User: The target is an ASCH domain-containing protein from Vampirovibrio.

Target sequence: MAKAINWPQVYRNEVLGEDEQGIHAAFRLGSLYYEHQFWVAGEVVDIRVNHLKVRRGEVVGDLKLCKVGELTAEDFAKHKSDINSVADAITFLSNTYAQPVDTDTVITVVYYKNHPLIAEEIEQADAPNDPHMVS

Starting minibinder: MDEELKELLRKLVEYAKKHGLLYEDANGQPIYLDKNLNLYKVINGKTVKVAKFKSEQEAVEYLFQYFKEKYDDETIKRLIKSLKDFVEYLESQ

The two are predicted to dock like this:
């Protein structure tokens, strides 16, 4: 599967510890994802940590186009645990994209649920990687 | 690794010229390359045209330099793996 939702390394344990019933949210800068319908409801996607697939997920519902200041408590509850307010989202997005973000900054929100971990994914999660270096 | 990345970028640019292509870089920044080889990024929440390429080769060279300047070799190796999957997905459509 080519499309993905990627998370920084700091979220690895949270990504792998999430169950299949929860709905999760990722915040993306700007309107390009929304304009081009980059993620479509029902689509199976990679859930990646630091650009490596660690599990599978599925897009739930439509993309949401909004301003950062319009994020709701429900949106924060669905995001990884260190974002609990508009101020947190501003800090997170500013750092992630290395550019100014404020309450009027446009974002796209994608919602997804996890698929059950399969045996291969569980084995990878339990054993720290030996990177396979291809030369 | 450089030649592999260039070949993947050639395929992505070729696709973009036919259909437009939205790509998410290693930092999560959306990059859109349209059918006329205009490159767009999001700056301060706004879609901004940041380049126009005269040819597919010029676009490939720009994107190659962008990857080499922004990412270390370990990150590029991970990106190449995901780019291969993305190109295969695009080619299967």

All structures and binding outcomes here are computed, not measured.

What does Y32V, on the binder's second strand, do?

Expert: It is predicted to bind more weakly. Binder Y32 rests against target L32 and H36, whereas the valine variant cannot be placed reliably. Valine may be too short here. The starting design remains the template.

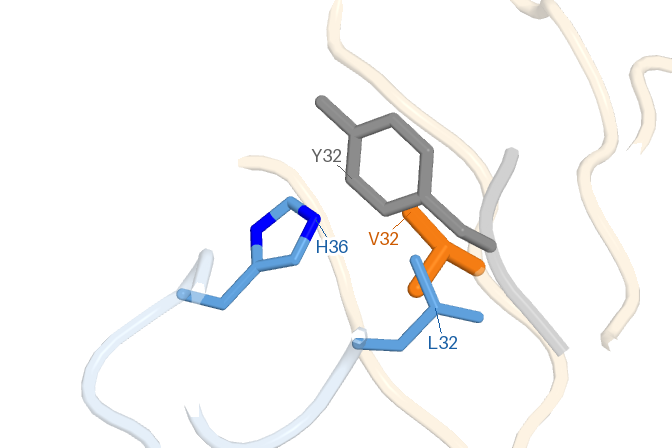
Y32V beside target L32 and H36, with the old side chain gray, the new one orange and target residues blue. In every panel, a dashed line is a polar contact in that particular model; only those that persist from model to model count as bonds in the text.

User: What about R78N, in the third helix?

Expert: Predicted binding is tighter. Like arginine, asparagine hydrogen-bonds to the target's N50 backbone and touches L52, but it also contacts H51. Binder S82 gains a bond to the target's H51 backbone, while binder E24 loses one to target Y33. The shorter polar side chain may seat the helix better. R78N joins the template.

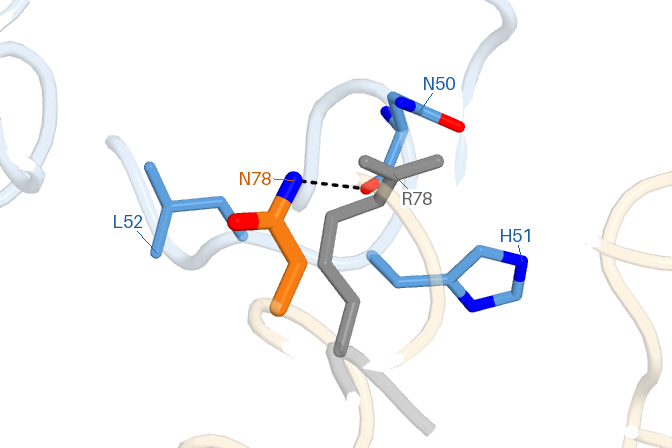
R78N with target N50, H51 and L52.

User: And N78L at the same position?

Expert: This variant is predicted to bind more weakly, so N78 stays. Leucine touches target L52 and H132, but its side chain cannot hydrogen-bond to N50, and binder S82 loses its bond to target H51. The position seems to need a hydrogen-bond donor.

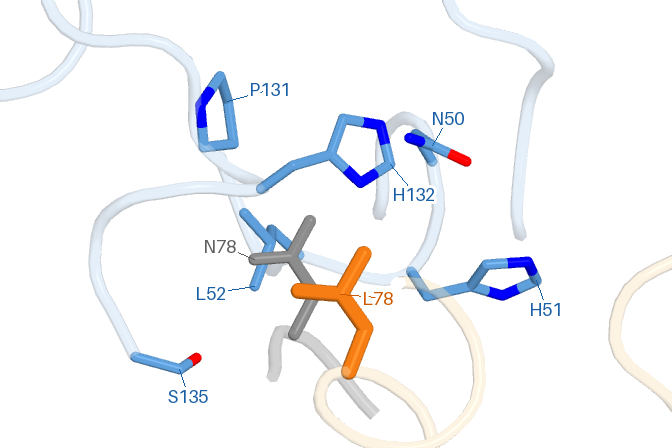
N78L with target residues including N50, H51, L52 and H132.

User: How does F86Q, further along that helix, fare?

Expert: It is predicted to bind more tightly and becomes the template. The side chain's contact moves from target A2 to M1. Binder E24 and D25 gain hydrogen bonds to target N6, although binder S82 loses its bond. A flexible polar residue may suit the target's N-terminus better than a ring.

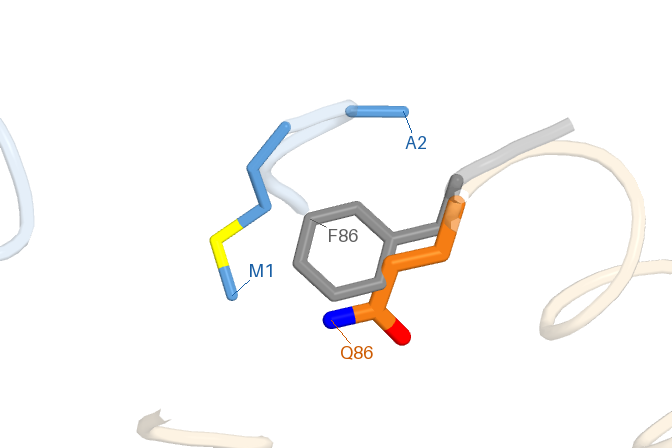
F86Q near target M1 and A2.

User: The next round pairs Q29V and V42S, on the second and third strands.

Expert: The pair is predicted to bind more tightly, and both carry forward. Binder V29 keeps the contact with target Y97. Serine gives up packing against target G30 and L32 but adds a hydrogen bond to the target's L29 backbone, retaining the backbone bond to Q99. Binder S82 regains its bond, while binder Y23 leaves target H51. The new hydroxyl plausibly helps, but neither substitution is tested alone.

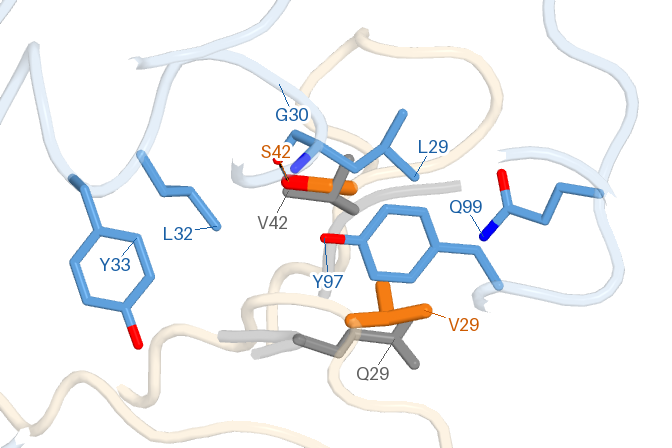
Q29V and V42S with target L29, G30, L32, Y33, Y97 and Q99.

User: What happens with P30K in the second strand and K81M in the third helix?

Expert: The design is predicted to bind far more weakly, so both are dropped. Binder P30 nestles against target L29, L32 and Y33, while binder K81 only grazes target L52. The variant has no reliable placement. A charge in that hydrophobic patch is the likelier cause, though the effects are not separated.

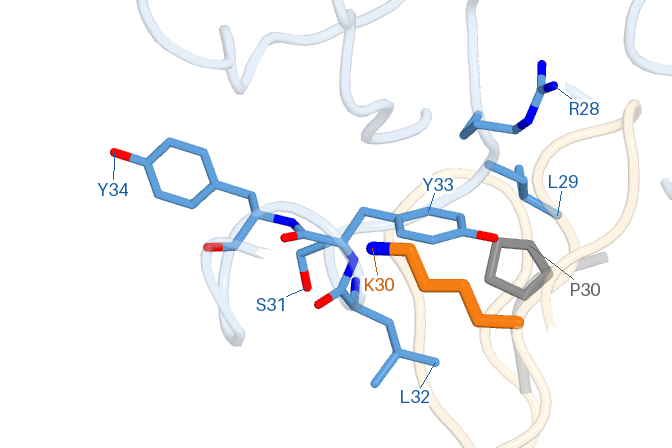
P30K overlaid on the earlier design's pose, near target L29, L32 and Y33.

User: And L22V, on the first strand?

Expert: Weaker binding is predicted, and L22 stays. Valine retains contact with target Y33, H36 and F38 but no longer reaches L32. Binder E24 also loses its salt bridge to target R28 and its contacts with Y33. Side-chain length appears to matter.

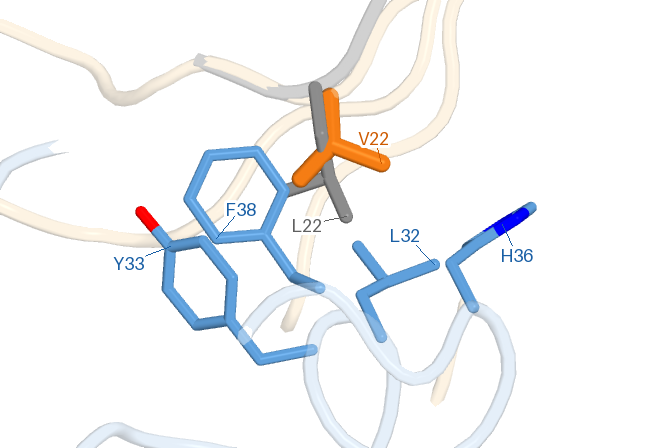
L22V with target L32, Y33, H36 and F38.

User: What does L22M do instead?

Expert: Predicted binding is about the same. Methionine loses target H36 but keeps L32, Y33 and F38, suggesting that another hydrophobic residue with enough reach can serve. The template keeps leucine.

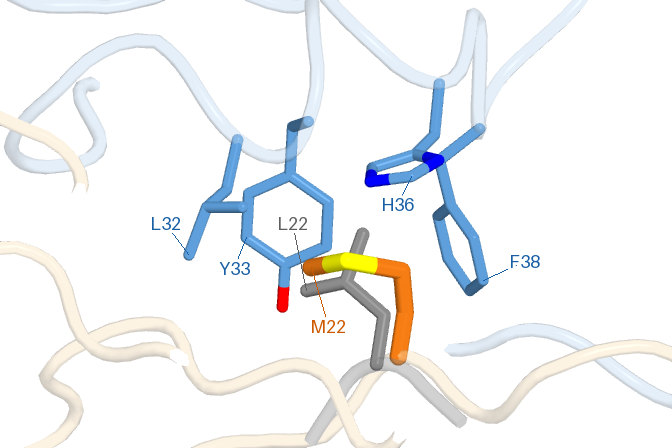
L22M with target L32, Y33, H36 and F38.

User: How about Y32K together with L79V, in the third helix?

Expert: Together they are predicted to bind more weakly, and neither is kept. Lysine still touches target L32 and H36, and valine still touches H51, but binder L22 loses target L32. Poorer packing is possible, though the contacts do not single out either substitution.

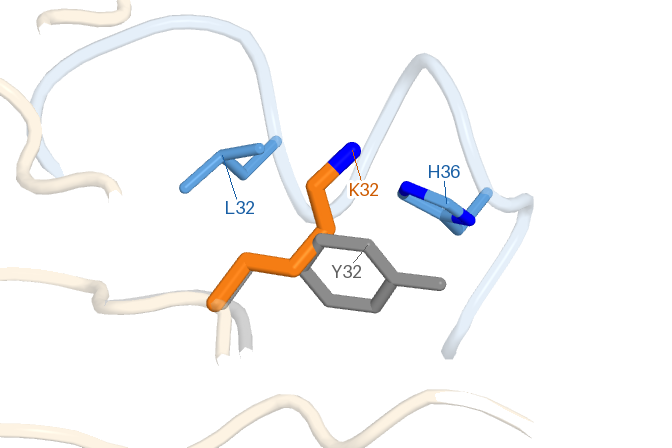
Y32K beside target L32 and H36.

User: What comes of Y71L, in a loop, with Q86L?

Expert: The prediction is weaker binding, leaving the template unchanged. Binder position 71 loses a marginal contact with target H51. In the template, Q86 hydrogen-bonds to the target's A2 backbone, whereas leucine only rests against A2. Binder E24 loses target R28 and Y33, and binder D85 approaches the similarly charged target D46. These polar changes may outweigh a new bond from binder S82 to target R48.

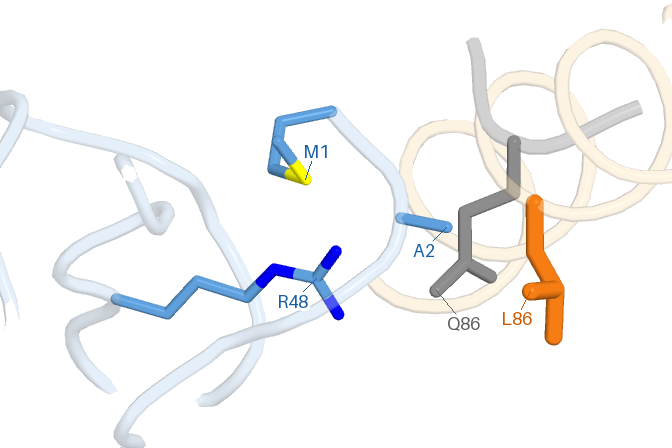
Q86L with target M1, A2 and R48.

User: This round combines N44G, in a loop, with K81S.

Expert: It is predicted to bind more tightly, so both enter the template. Glycine preserves the backbone hydrogen bond to target Q99, serine grazes target L52 as lysine does, and binder Y89 loses target M1. These contacts do not explain the gain.

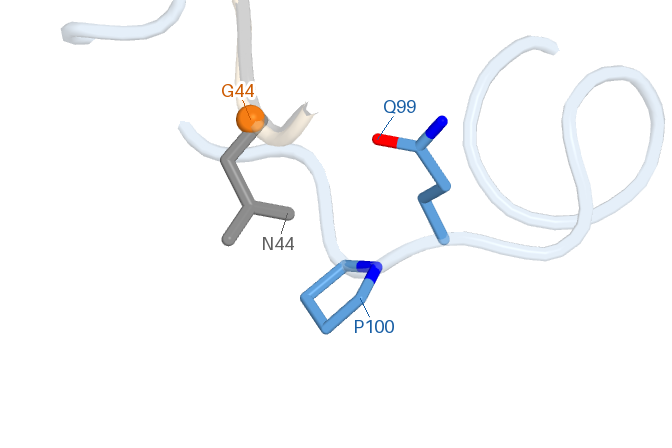
N44G beside target Q99 and P100.

User: What about the loop substitution N27L with S82A, in the third helix?

Expert: Far weaker binding is predicted, and both are discarded. Leucine keeps the contact with target Y97, but alanine cannot make serine's bond to the target's H51 backbone. Binder P30 loses target L29, and binder D85 nears target D46. This round alone cannot apportion the loss.

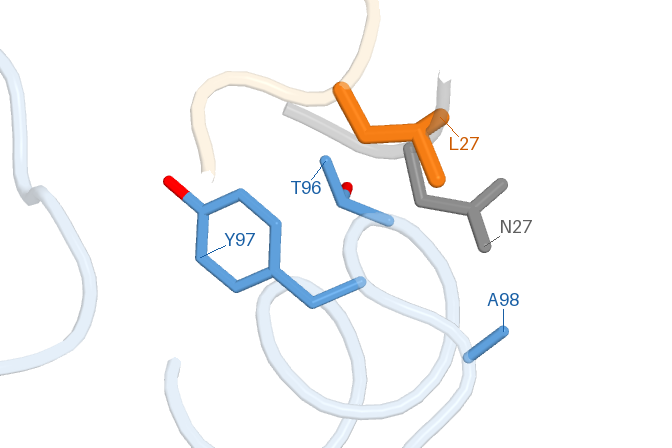
N27L with target T96, Y97 and A98.

User: And L22V combined with Q86Y?

Expert: That design is predicted to bind more weakly, so the template stands. Valine again misses target L32, and binder E24 loses its salt bridge. Tyrosine touches target A2 without glutamine's hydrogen bond to that backbone. Either substitution could contribute.

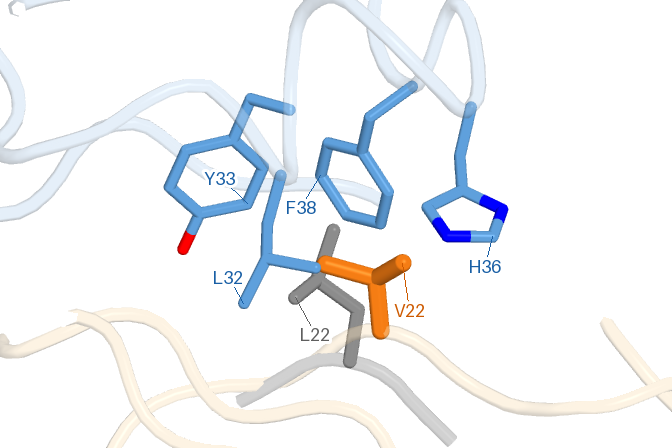
L22V near target L32, Y33, H36 and F38.

User: What do K41V and I43F, on the third strand, do?

Expert: The variant is predicted to bind far more weakly and is set aside. Both original residues only brush target Q99. Valine now brushes target L32 and phenylalanine lies against Q99 and P100, but binder N27 loses target Y97 and binder P30 loses target L29. The added bulk may shift the sheet, although its effect is not isolated.

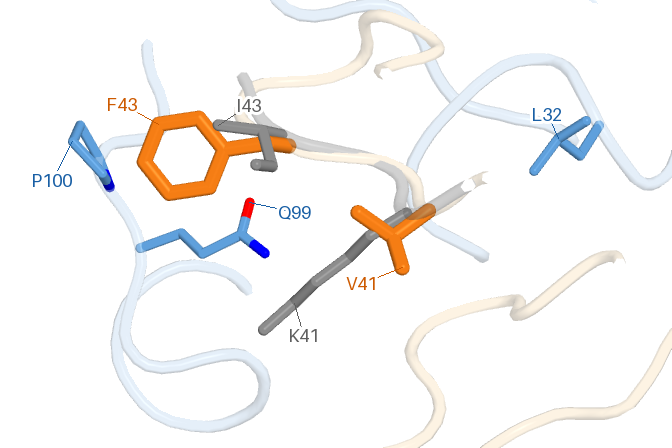
K41V and I43F with target L32, Q99 and P100.

User: How does L22V fare with K77R, in the third helix?

Expert: Binding is predicted to weaken, and neither carries forward. Binder position 77 has no consistent target contact with either residue. Valine once more loses target L32, which fits its result alone.

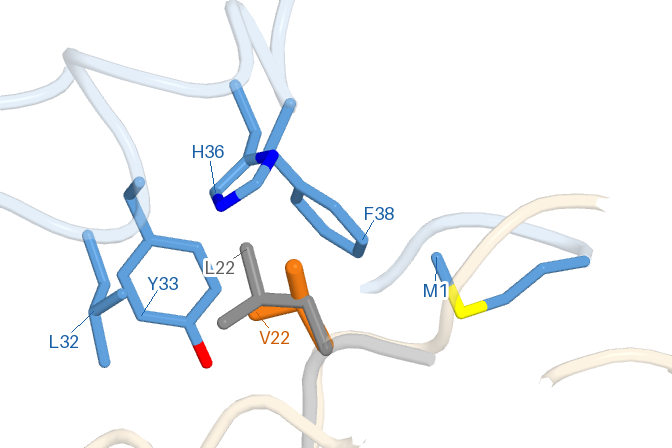
L22V among target L32, Y33, H36 and F38.

User: And K77R with S82A?

Expert: Predicted binding hardly changes, and the template stays. Arginine makes no lasting contact, while alanine trades the bond to target H51 for glancing contacts with R48 and H51.

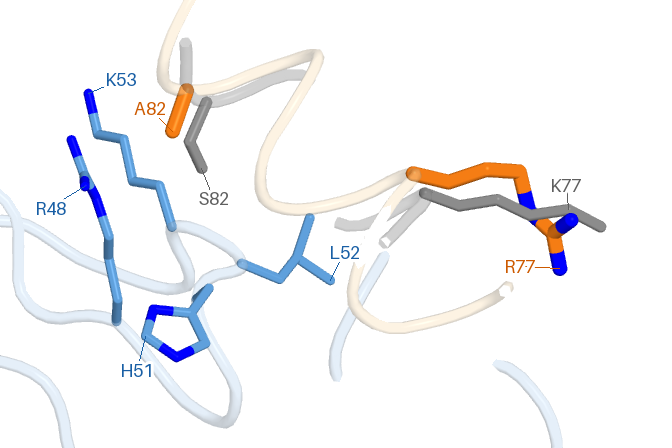
K77R and S82A with target R48, H51, L52 and K53.

User: What does S82A do alone?

Expert: It is predicted to bind about as tightly as the template, which keeps S82. The bond to target H51 disappears again, so it seems dispensable. This points to N27L, alone or in combination, as the source of that earlier pair's large loss.

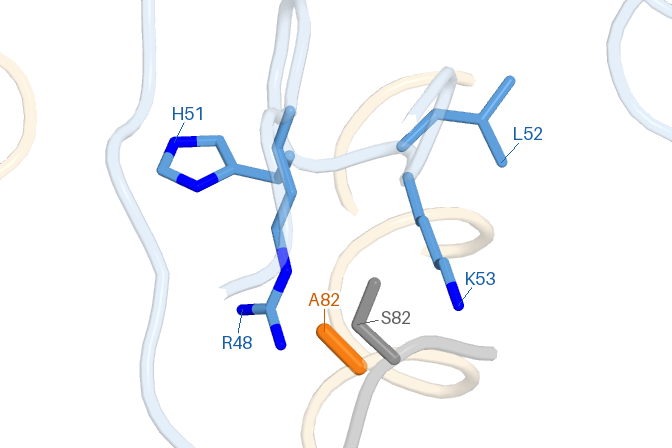
S82A with target R48, H51, L52 and K53.

User: Which design is best overall?

Expert: The template carrying Q29V, V42S, N44G, R78N, K81S and F86Q. It is predicted to bind far more tightly than the start, with a confidently modelled interface.

Final sequence: MDEELKELLRKLVEYAKKHGLLYEDANGVPIYLDKNLNLYKSIGGKTVKVAKFKSEQEAVEYLFQYFKEKYDDETIKNLISSLKDQVEYLESQ

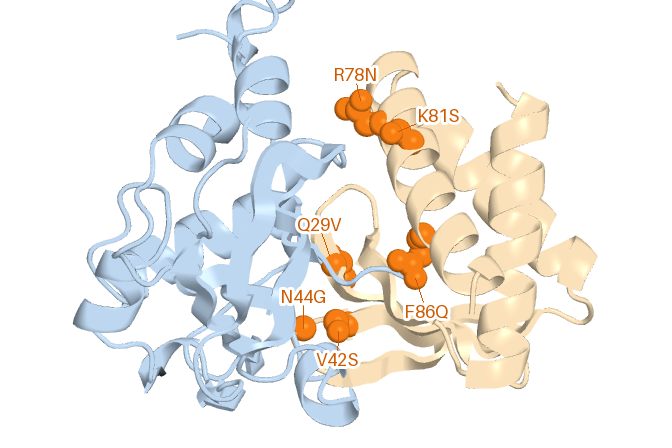
The final complex, with the target pale blue, the binder pale orange and side chains that differ from the start as orange spheres.

User: What does this target want from a binder?

Expert: The predictions favor hydrophobic cover for target L29, L32, Y33 and F38: leucine or methionine at binder position 22, proline at 30 and tyrosine at 32. Alongside, binder E24 pairs with target R28, and binder N27 and V29 meet target Y97.

They also favor polar side chains that can bond to the target's backbone, with binder N78 reaching target N50, Q86 reaching A2 and S42 reaching L29. Support for binder V29 and S42, as for G44 and S81, comes only from paired substitutions.

On the binder, the predictions argue against valine at 22 or 32, leucine at 78 and phenylalanine at 86. Less directly, paired rounds warn against lysine at 30, leucine at 27, leucine or tyrosine at 86, and K41V with I43F.